A minibinder against an Actinomycetota DUF523 domain-containing protein

This site posed the problem of covering greasy side chains while accommodating the charges around them. On the target, a DUF523 domain-containing protein from Actinomycetota, helical M77, L81 and M85 and the strand from L33 to P35 offered nonpolar surface, bordered by R32 and R73.

Target sequence: MLVSACLLGVACNHKGLASATDAIAELGRRRRLVPVCPEVAGGLPTPRPAAEIQPDGTVRTAGGEDVTDAYQRGAAMAVSLARQMGVSEAVLKARSPSCGCHQVYDGTFGGTTVAGEGITARALRQAGVSVRSEEDLTEELSASLWPQTGRRYPEAPSGA

The starting binder, 89 residues long, met the site with its strands: QLEDYNIRKISDEGISMYVFETEDALYLIIKDEDGNIRIVIYYYINGYPYYFEIDNGEVVYRSSSDEEIEEEVKEEVEEIVEEMLEFIR

Computed backbone of the complex, before any changes:
């Protein structure tokens, strides 16, 4: 299963900070996770300026730099990695310009989201990979009950 | 030693990524157009991948838990990375 690296406590997002959830930590105990940061794989540094998808389909930083090629390259790398590793499922960071599956920011840097997909999320879905967000997993776990009730899990790296 | 790894190369627009998996880790070696090399390692402990990165021979990042990687793990990783750097030049 392909997973956005920042969901695993990797400090590789645009601010060099990580995002992690209990849902991802639980998934890692049951499935081999294949982490990826498409923005790093596309050649972007860590840290880096925040970026949002624009109405014309380009990706730009808040300062106006066009970073579309790096995002497209990262998407191509993520698709190739999924193929090389035989991966058919992905869990991606919600609202990211690379990884958002249901919503992305609208390009104004004002905190407003619109329906849409990140560059990598779209490329993976078009290649036949089943794409979900970490928020989808949280809802699924709440609805489906965990197979091992009452067990405490090992402490997750993200401060648990 | 390298013949024992299933090494894959992924390239797009002058950036190359070498991917290989051992029993205990996933190695991603990214070479940019200028020849700079960034090595990202996910080391699996009980199925959970702990992250660290090697940039120009120095460890740059650790897992978010600040947990120290065992010295034996560091030695294993450094040996494999050295072999891989000779392979990809």
């Amino acid at each position: 299963m392909l997973v956005s690296a920042c969901l695993l406590g990797v400090a590789c997002n645009h601010k060099g900070l990580a995002s992690a959830t209990d849902a991802i930590a639980e998934l890692g105990r049951r499935r081999r996770l294949v982490p990826v940061c498409p923005e790093v794989a596309g050649g972007l540094p860590t840290p880096r300026p925040a970026a949002e998808i624009q109405p014309d389909g380009t990706v730009r930083t808040a300062g106006g730099e066009d970073v579309t090629d790096a995002y497209q390259r990262g998407a191509a790398m993520a698709v190739s990695l999924a193929r090389q590793m035989g991966v058919s499922e992905a869990v991606l960071k919600a609202r990211s310009p690379s990884c958002g599956c249901h919503q992305v920011y609208d390009g104004t840097f004002g905190g407003t989201t619109v329906a849409g997909e990140g560059i990598t999320a779209r490329a993976l879905r078009q290649a036949g990979v089943s794409v979900r967000s970490e928020e989808d997993l949280t809802e699924e776990l709440s609805a489906s009950l965990w197979p091992q009730t009452g067990r405490r899990y090992p402490e997750a790296p993200s401060g648990a | 030693q390298l013949e024992d790894y299933n090494i894959r190369k992924i390239s797009d627009e002058g950036i190359s990524m070498y991917v290989f998996e051992t029993e205990d880790a996933l190695y991603l070696i990214i070479k940019d157009e200028d020849g700079n090399i960034r090595i990202v390692i996910y080391y699996y402990i009980n199925g959970y991948p702990y992250y660290f990165e090697i940039d120009n021979g120095e460890v740059v990042y650790r897992s978010s838990s600040d947990e120290e990687i065992e010295e034996e793990v560091k030695e294993e990783v450094e040996e494999i990375v050295e072999e891989m750097l000779e392979f990809i030049r």

Structures and outcomes here were all computed, with verdicts resting on predicted interface scores instead of measured affinities. Each design was made from, and compared with, the best so far, the incumbent.

The first mutation, E21->D, shortened a binder residue that packed against target R32 and M85 and formed a salt bridge with R32. The design scored far above the start and became the incumbent. D21 only grazed those residues, while binder E13 gained packing on target R73. The bridge was evidently dispensable, though the contacts did not explain so large a gain.

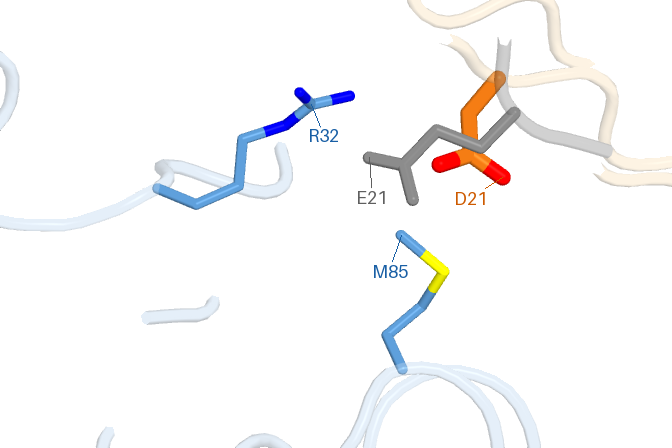
E21->D near target R32 and M85, with the old side chain gray, the new one orange and target residues blue. The close-ups each come from a single predicted structure, whose polar contacts are dashed; only those that persist from model to model count as bonds in the text.

Next came I10->A and G47->E. Binder I10 lay against target M77, S80, L81 and Q84, and G47 skimmed G28 and L33. This design scored far below the incumbent and had no reliable pose. Alanine may have left the helix uncovered, or glutamate may have strained the glycine loop.

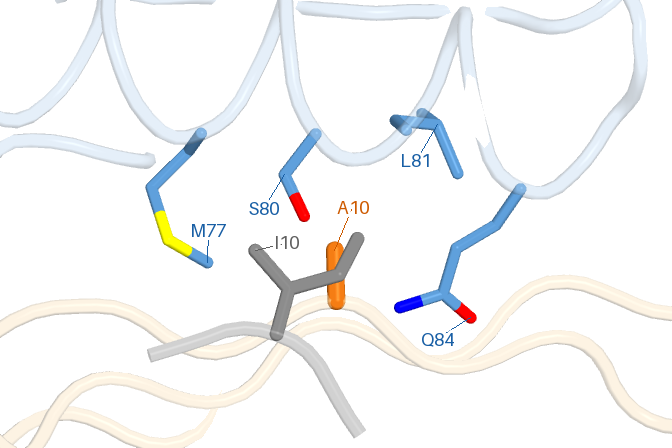
I10->A beside target M77, S80, L81 and Q84.

D21->A and P49->E changed the aspartate near target R32 and M85 and a proline resting on target L8, L33 and P35. A much weaker binder was expected. No convincing placement emerged, perhaps because a charge now faced nonpolar surface, though losing D21 could also have mattered.

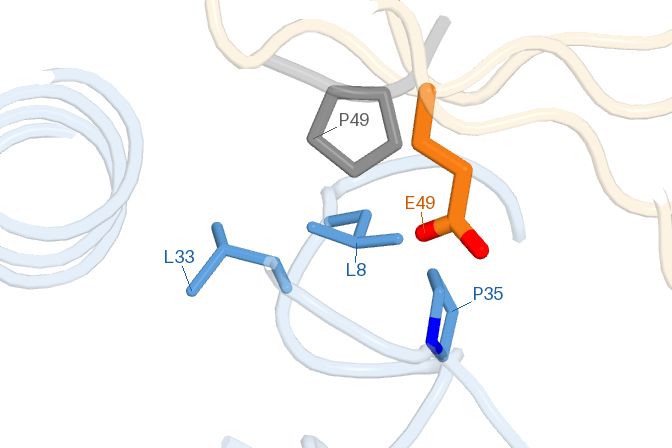
P49->E, laid onto the earlier pose, with target L8, L33 and P35.

E23->T was paired with Y44->F. The backbone of binder E23 hydrogen-bonded to target R32, while Y44 packed on R32 and L33 and bonded to the L33 backbone. The pair scored far below the incumbent. The binder shifted, T23 held no steady contact, and F44 hardly reached L33. Removing the hydroxyl plausibly released an anchor.

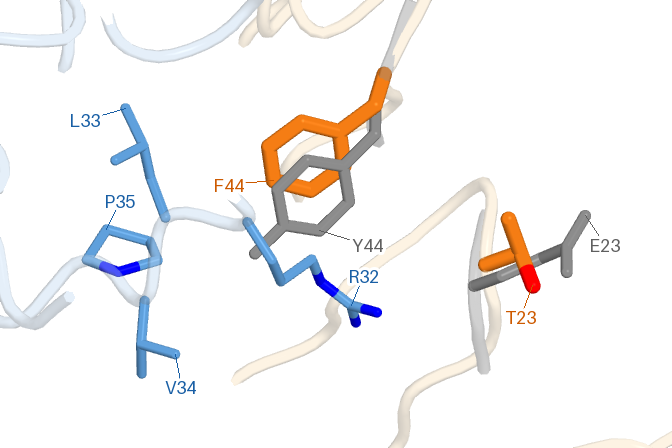
Y44->F and E23->T, with target R32, L33, V34 and P35.

I15->D and V19->M replaced binder residues that covered target R73 and M77, and L81, respectively. The design fell far below the incumbent, with its pose unresolved. Aspartate might complement arginine, but it would cover methionine poorly, and M19 may have added crowding.

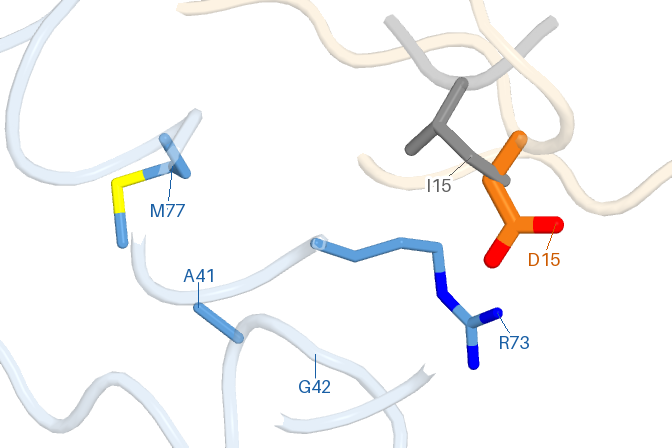
I15->D near target A41, G42, R73 and M77.

I15->W changed the same isoleucine, alongside I30->M at a binder residue touching target V40. The result was expected to be a far weaker binder. W15 still reached R73 and M77, and M30 moved to A41, but binder I10 lost M77 and E13 lost its packing on R73. The larger ring may have displaced its neighbors.

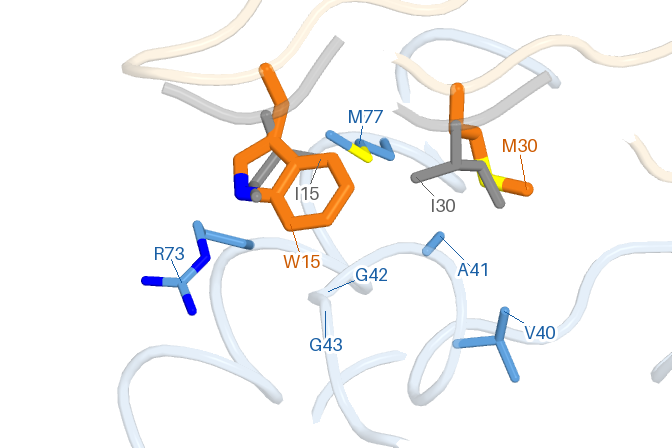
I15->W and I30->M, with target V40, A41, R73 and M77.

Y44->F, at the tyrosine bonded to the target L33 backbone, was then combined with R62->K, which had no steady target contact. The design scored far below the incumbent. F44 lost the hydrogen bond, and binder P49 came off L33 and P35. Two large losses with different partner mutations pointed to the missing hydroxyl.

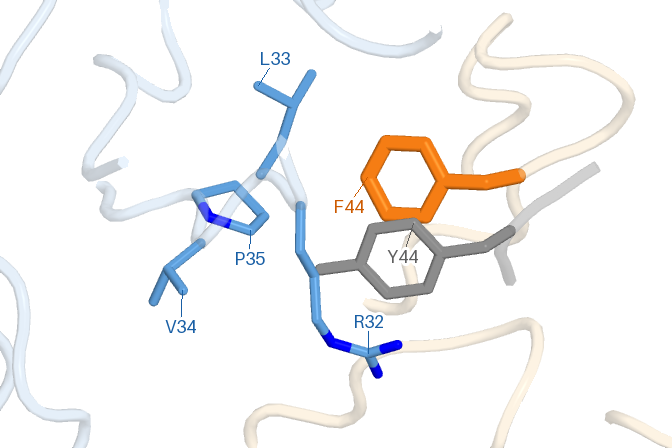
Y44->F beside target R32, L33, V34 and P35.

R8->L and K9->R altered binder strand 1, where R8 packed on target Q84 and M85 and K9 brushed Q84. A weaker binder was expected. The new leucine kept only M85, R9 added nothing, and binder V19, Y44 and Y48 lost contacts. Arginine's reach probably suited this partly polar edge better.

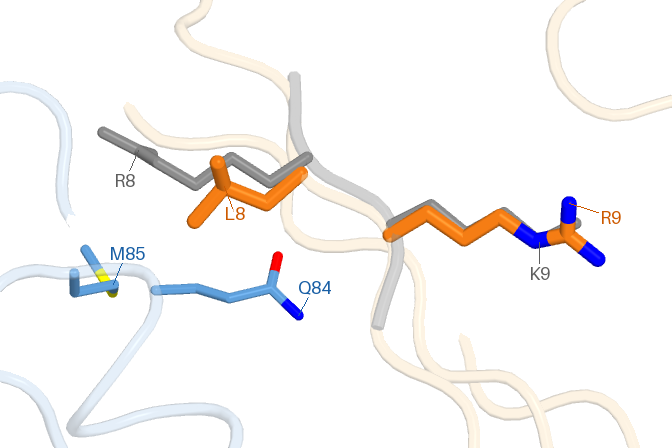
R8->L and K9->R near target Q84 and M85, with the old binder laid onto the new pose.

R8->S and D21->Y changed two binder residues near target M85, one also touching Q84 and the other R32. This design scored far below the incumbent and could not be placed reliably. Either serine's short reach or tyrosine's bulk could have been responsible.

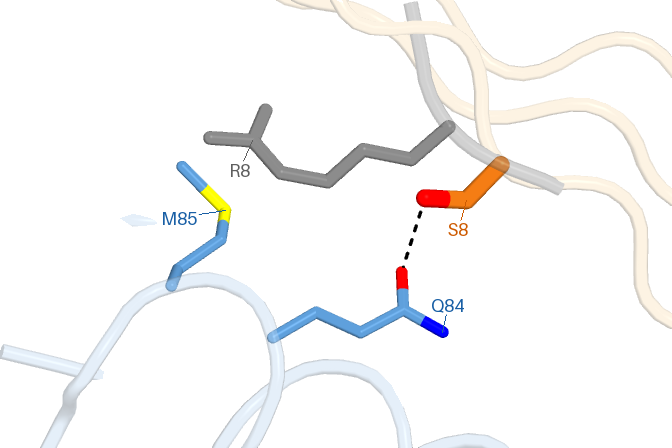
R8->S beside target Q84 and M85.

I15->L and G47->Y replaced the isoleucine on target R73 and M77 and the glycine near G28 and L33. The expected binding was much weaker. In a shifted pose, L15 traded M77 for G42, and Y47 packed on G28 and R29 and bonded to the G28 backbone. Binder T22 and E23 lost their backbone bonds to target R32, which may have outweighed the new contacts.

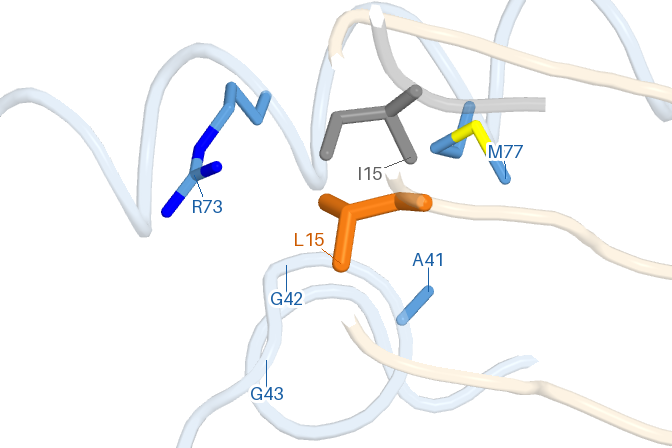
I15->L among target A41, G42, G43, R73 and M77.

E23->D and Y48->F followed. Binder E23 bonded to target R32 through its backbone, and Y48 packed on target L8 and A25 and bonded to the L8 backbone. The design scored below the incumbent. D23 kept its bond, while F48 retained the packing and added T21 but lost its hydrogen bond, a likely cost in this pose.

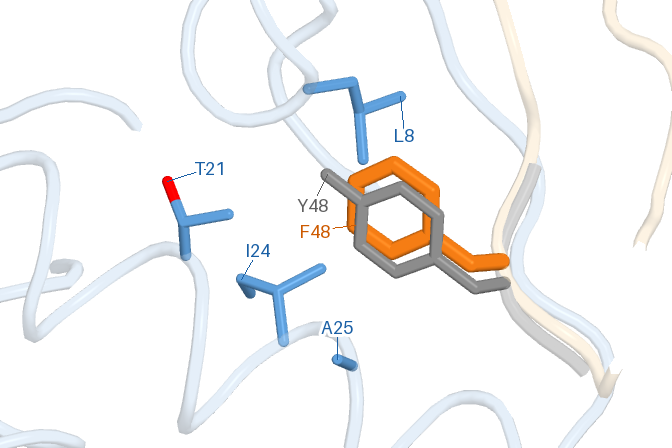
Y48->F with target L8, T21, I24 and A25.

V40->F enlarged a binder residue with no steady contact, and Y48->E replaced the tyrosine on target L8 and A25. This design scored above the incumbent and succeeded it. The pose shifted, with F40 packing on target A5, P35, C37 and V40, and E48 forming a salt bridge to R29. Binder Y44 now bonded to the target G28 and R31 backbones. New nonpolar burial and charge pairing probably compensated for losing Y48, but neither mutation was tested alone.

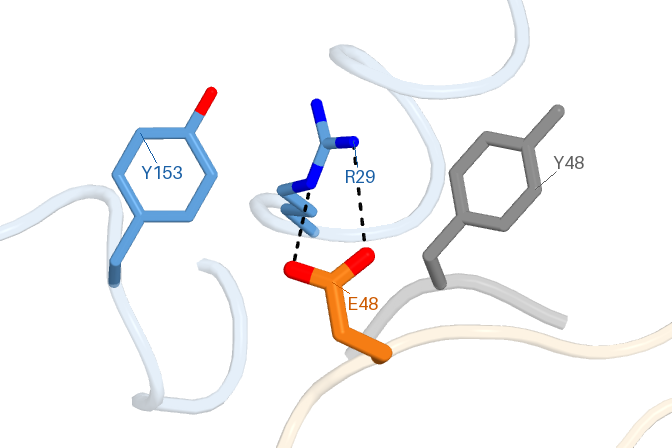
Y48->E near target R29 and Y153, with the old binder laid onto the new pose.

E13->D and Y44->R changed the binder's salt bridge to target R73 and its hydrogen-bond donor to G28 and R31. The design scored about level with the incumbent, which stayed. D13 kept the bridge and R44 kept both backbone bonds, suggesting that position 44 needed a donor more than a ring.

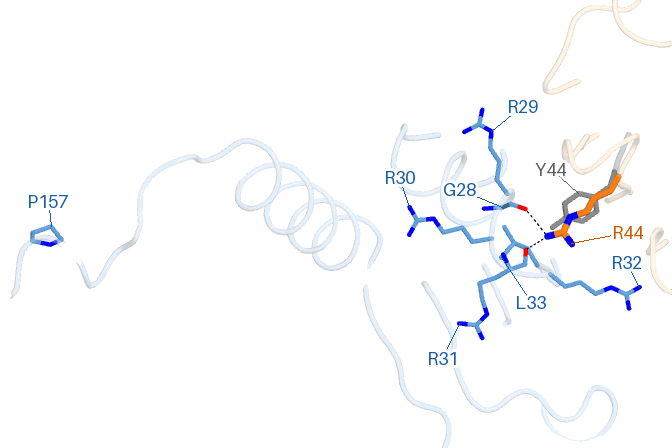
Y44->R beside the target stretch from G28 to L33.

S11->V and E48->D altered a binder serine grazing target M77 and the glutamate paired with R29. The design was expected to be a weaker binder. V11 added no packing and D48 kept the bridge, but binder F40 and Y51 lost target P35. The shorter acid may have tugged the sheet out of position.

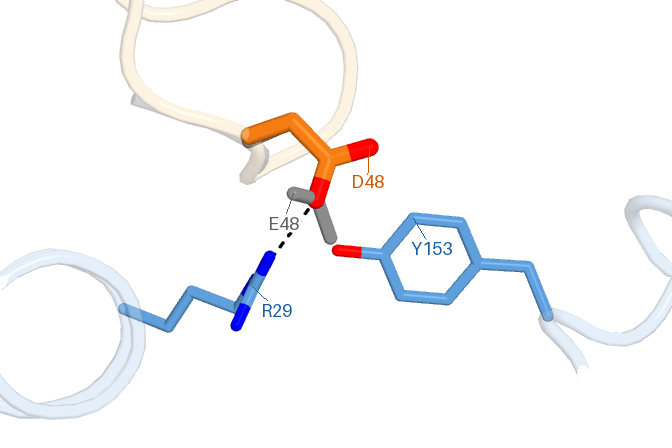
E48->D near target R29 and Y153.

E53->K reversed a binder charge lightly touching target A5 and G9. It scored below the incumbent. K53 only brushed T46, binder Y51 lost G9 and P35, and E23 lost its bond to R32, although D21 gained a bridge there. The effect seemed indirect.

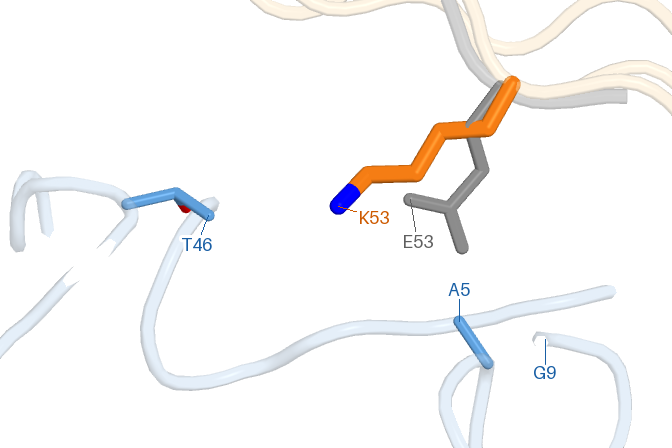
E53->K near target A5, G9 and T46.

The best design overall carried E21->D, V40->F and Y48->E. It scored far above the start and had a confidently predicted interface: QLEDYNIRKISDEGISMYVFDTEDALYLIIKDEDGNIRIFIYYYINGEPYYFEIDNGEVVYRSSSDEEIEEEVKEEVEEIVEEMLEFIR

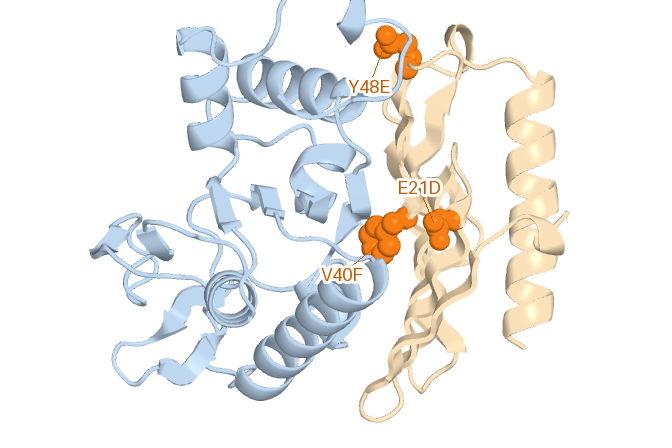
The final complex, target pale blue and binder pale orange, with side chains that differ from the start as orange spheres.

The predictions favored nonpolar binder residues at 10, 17 and 19 over the target's M77 to M85 helix, isoleucine at 15, and a long R8 beside Q84. They favored aspartate over glutamate at 21, backbone bonds from 22 and 23 to target R32, and a donor at 44, either tyrosine or arginine in the final pose. Aromatic F40 and Y51 covered target P35, while acids at 13 and 48 paired with R73 and R29, with glutamate apparently preferable at 48.

The predictions disfavored lysine at 53 and designs with phenylalanine at 44. Designs that shrank I10, replaced I15 or G47, or charged P49 also fared badly, though each carried a second mutation that could have shared the blame.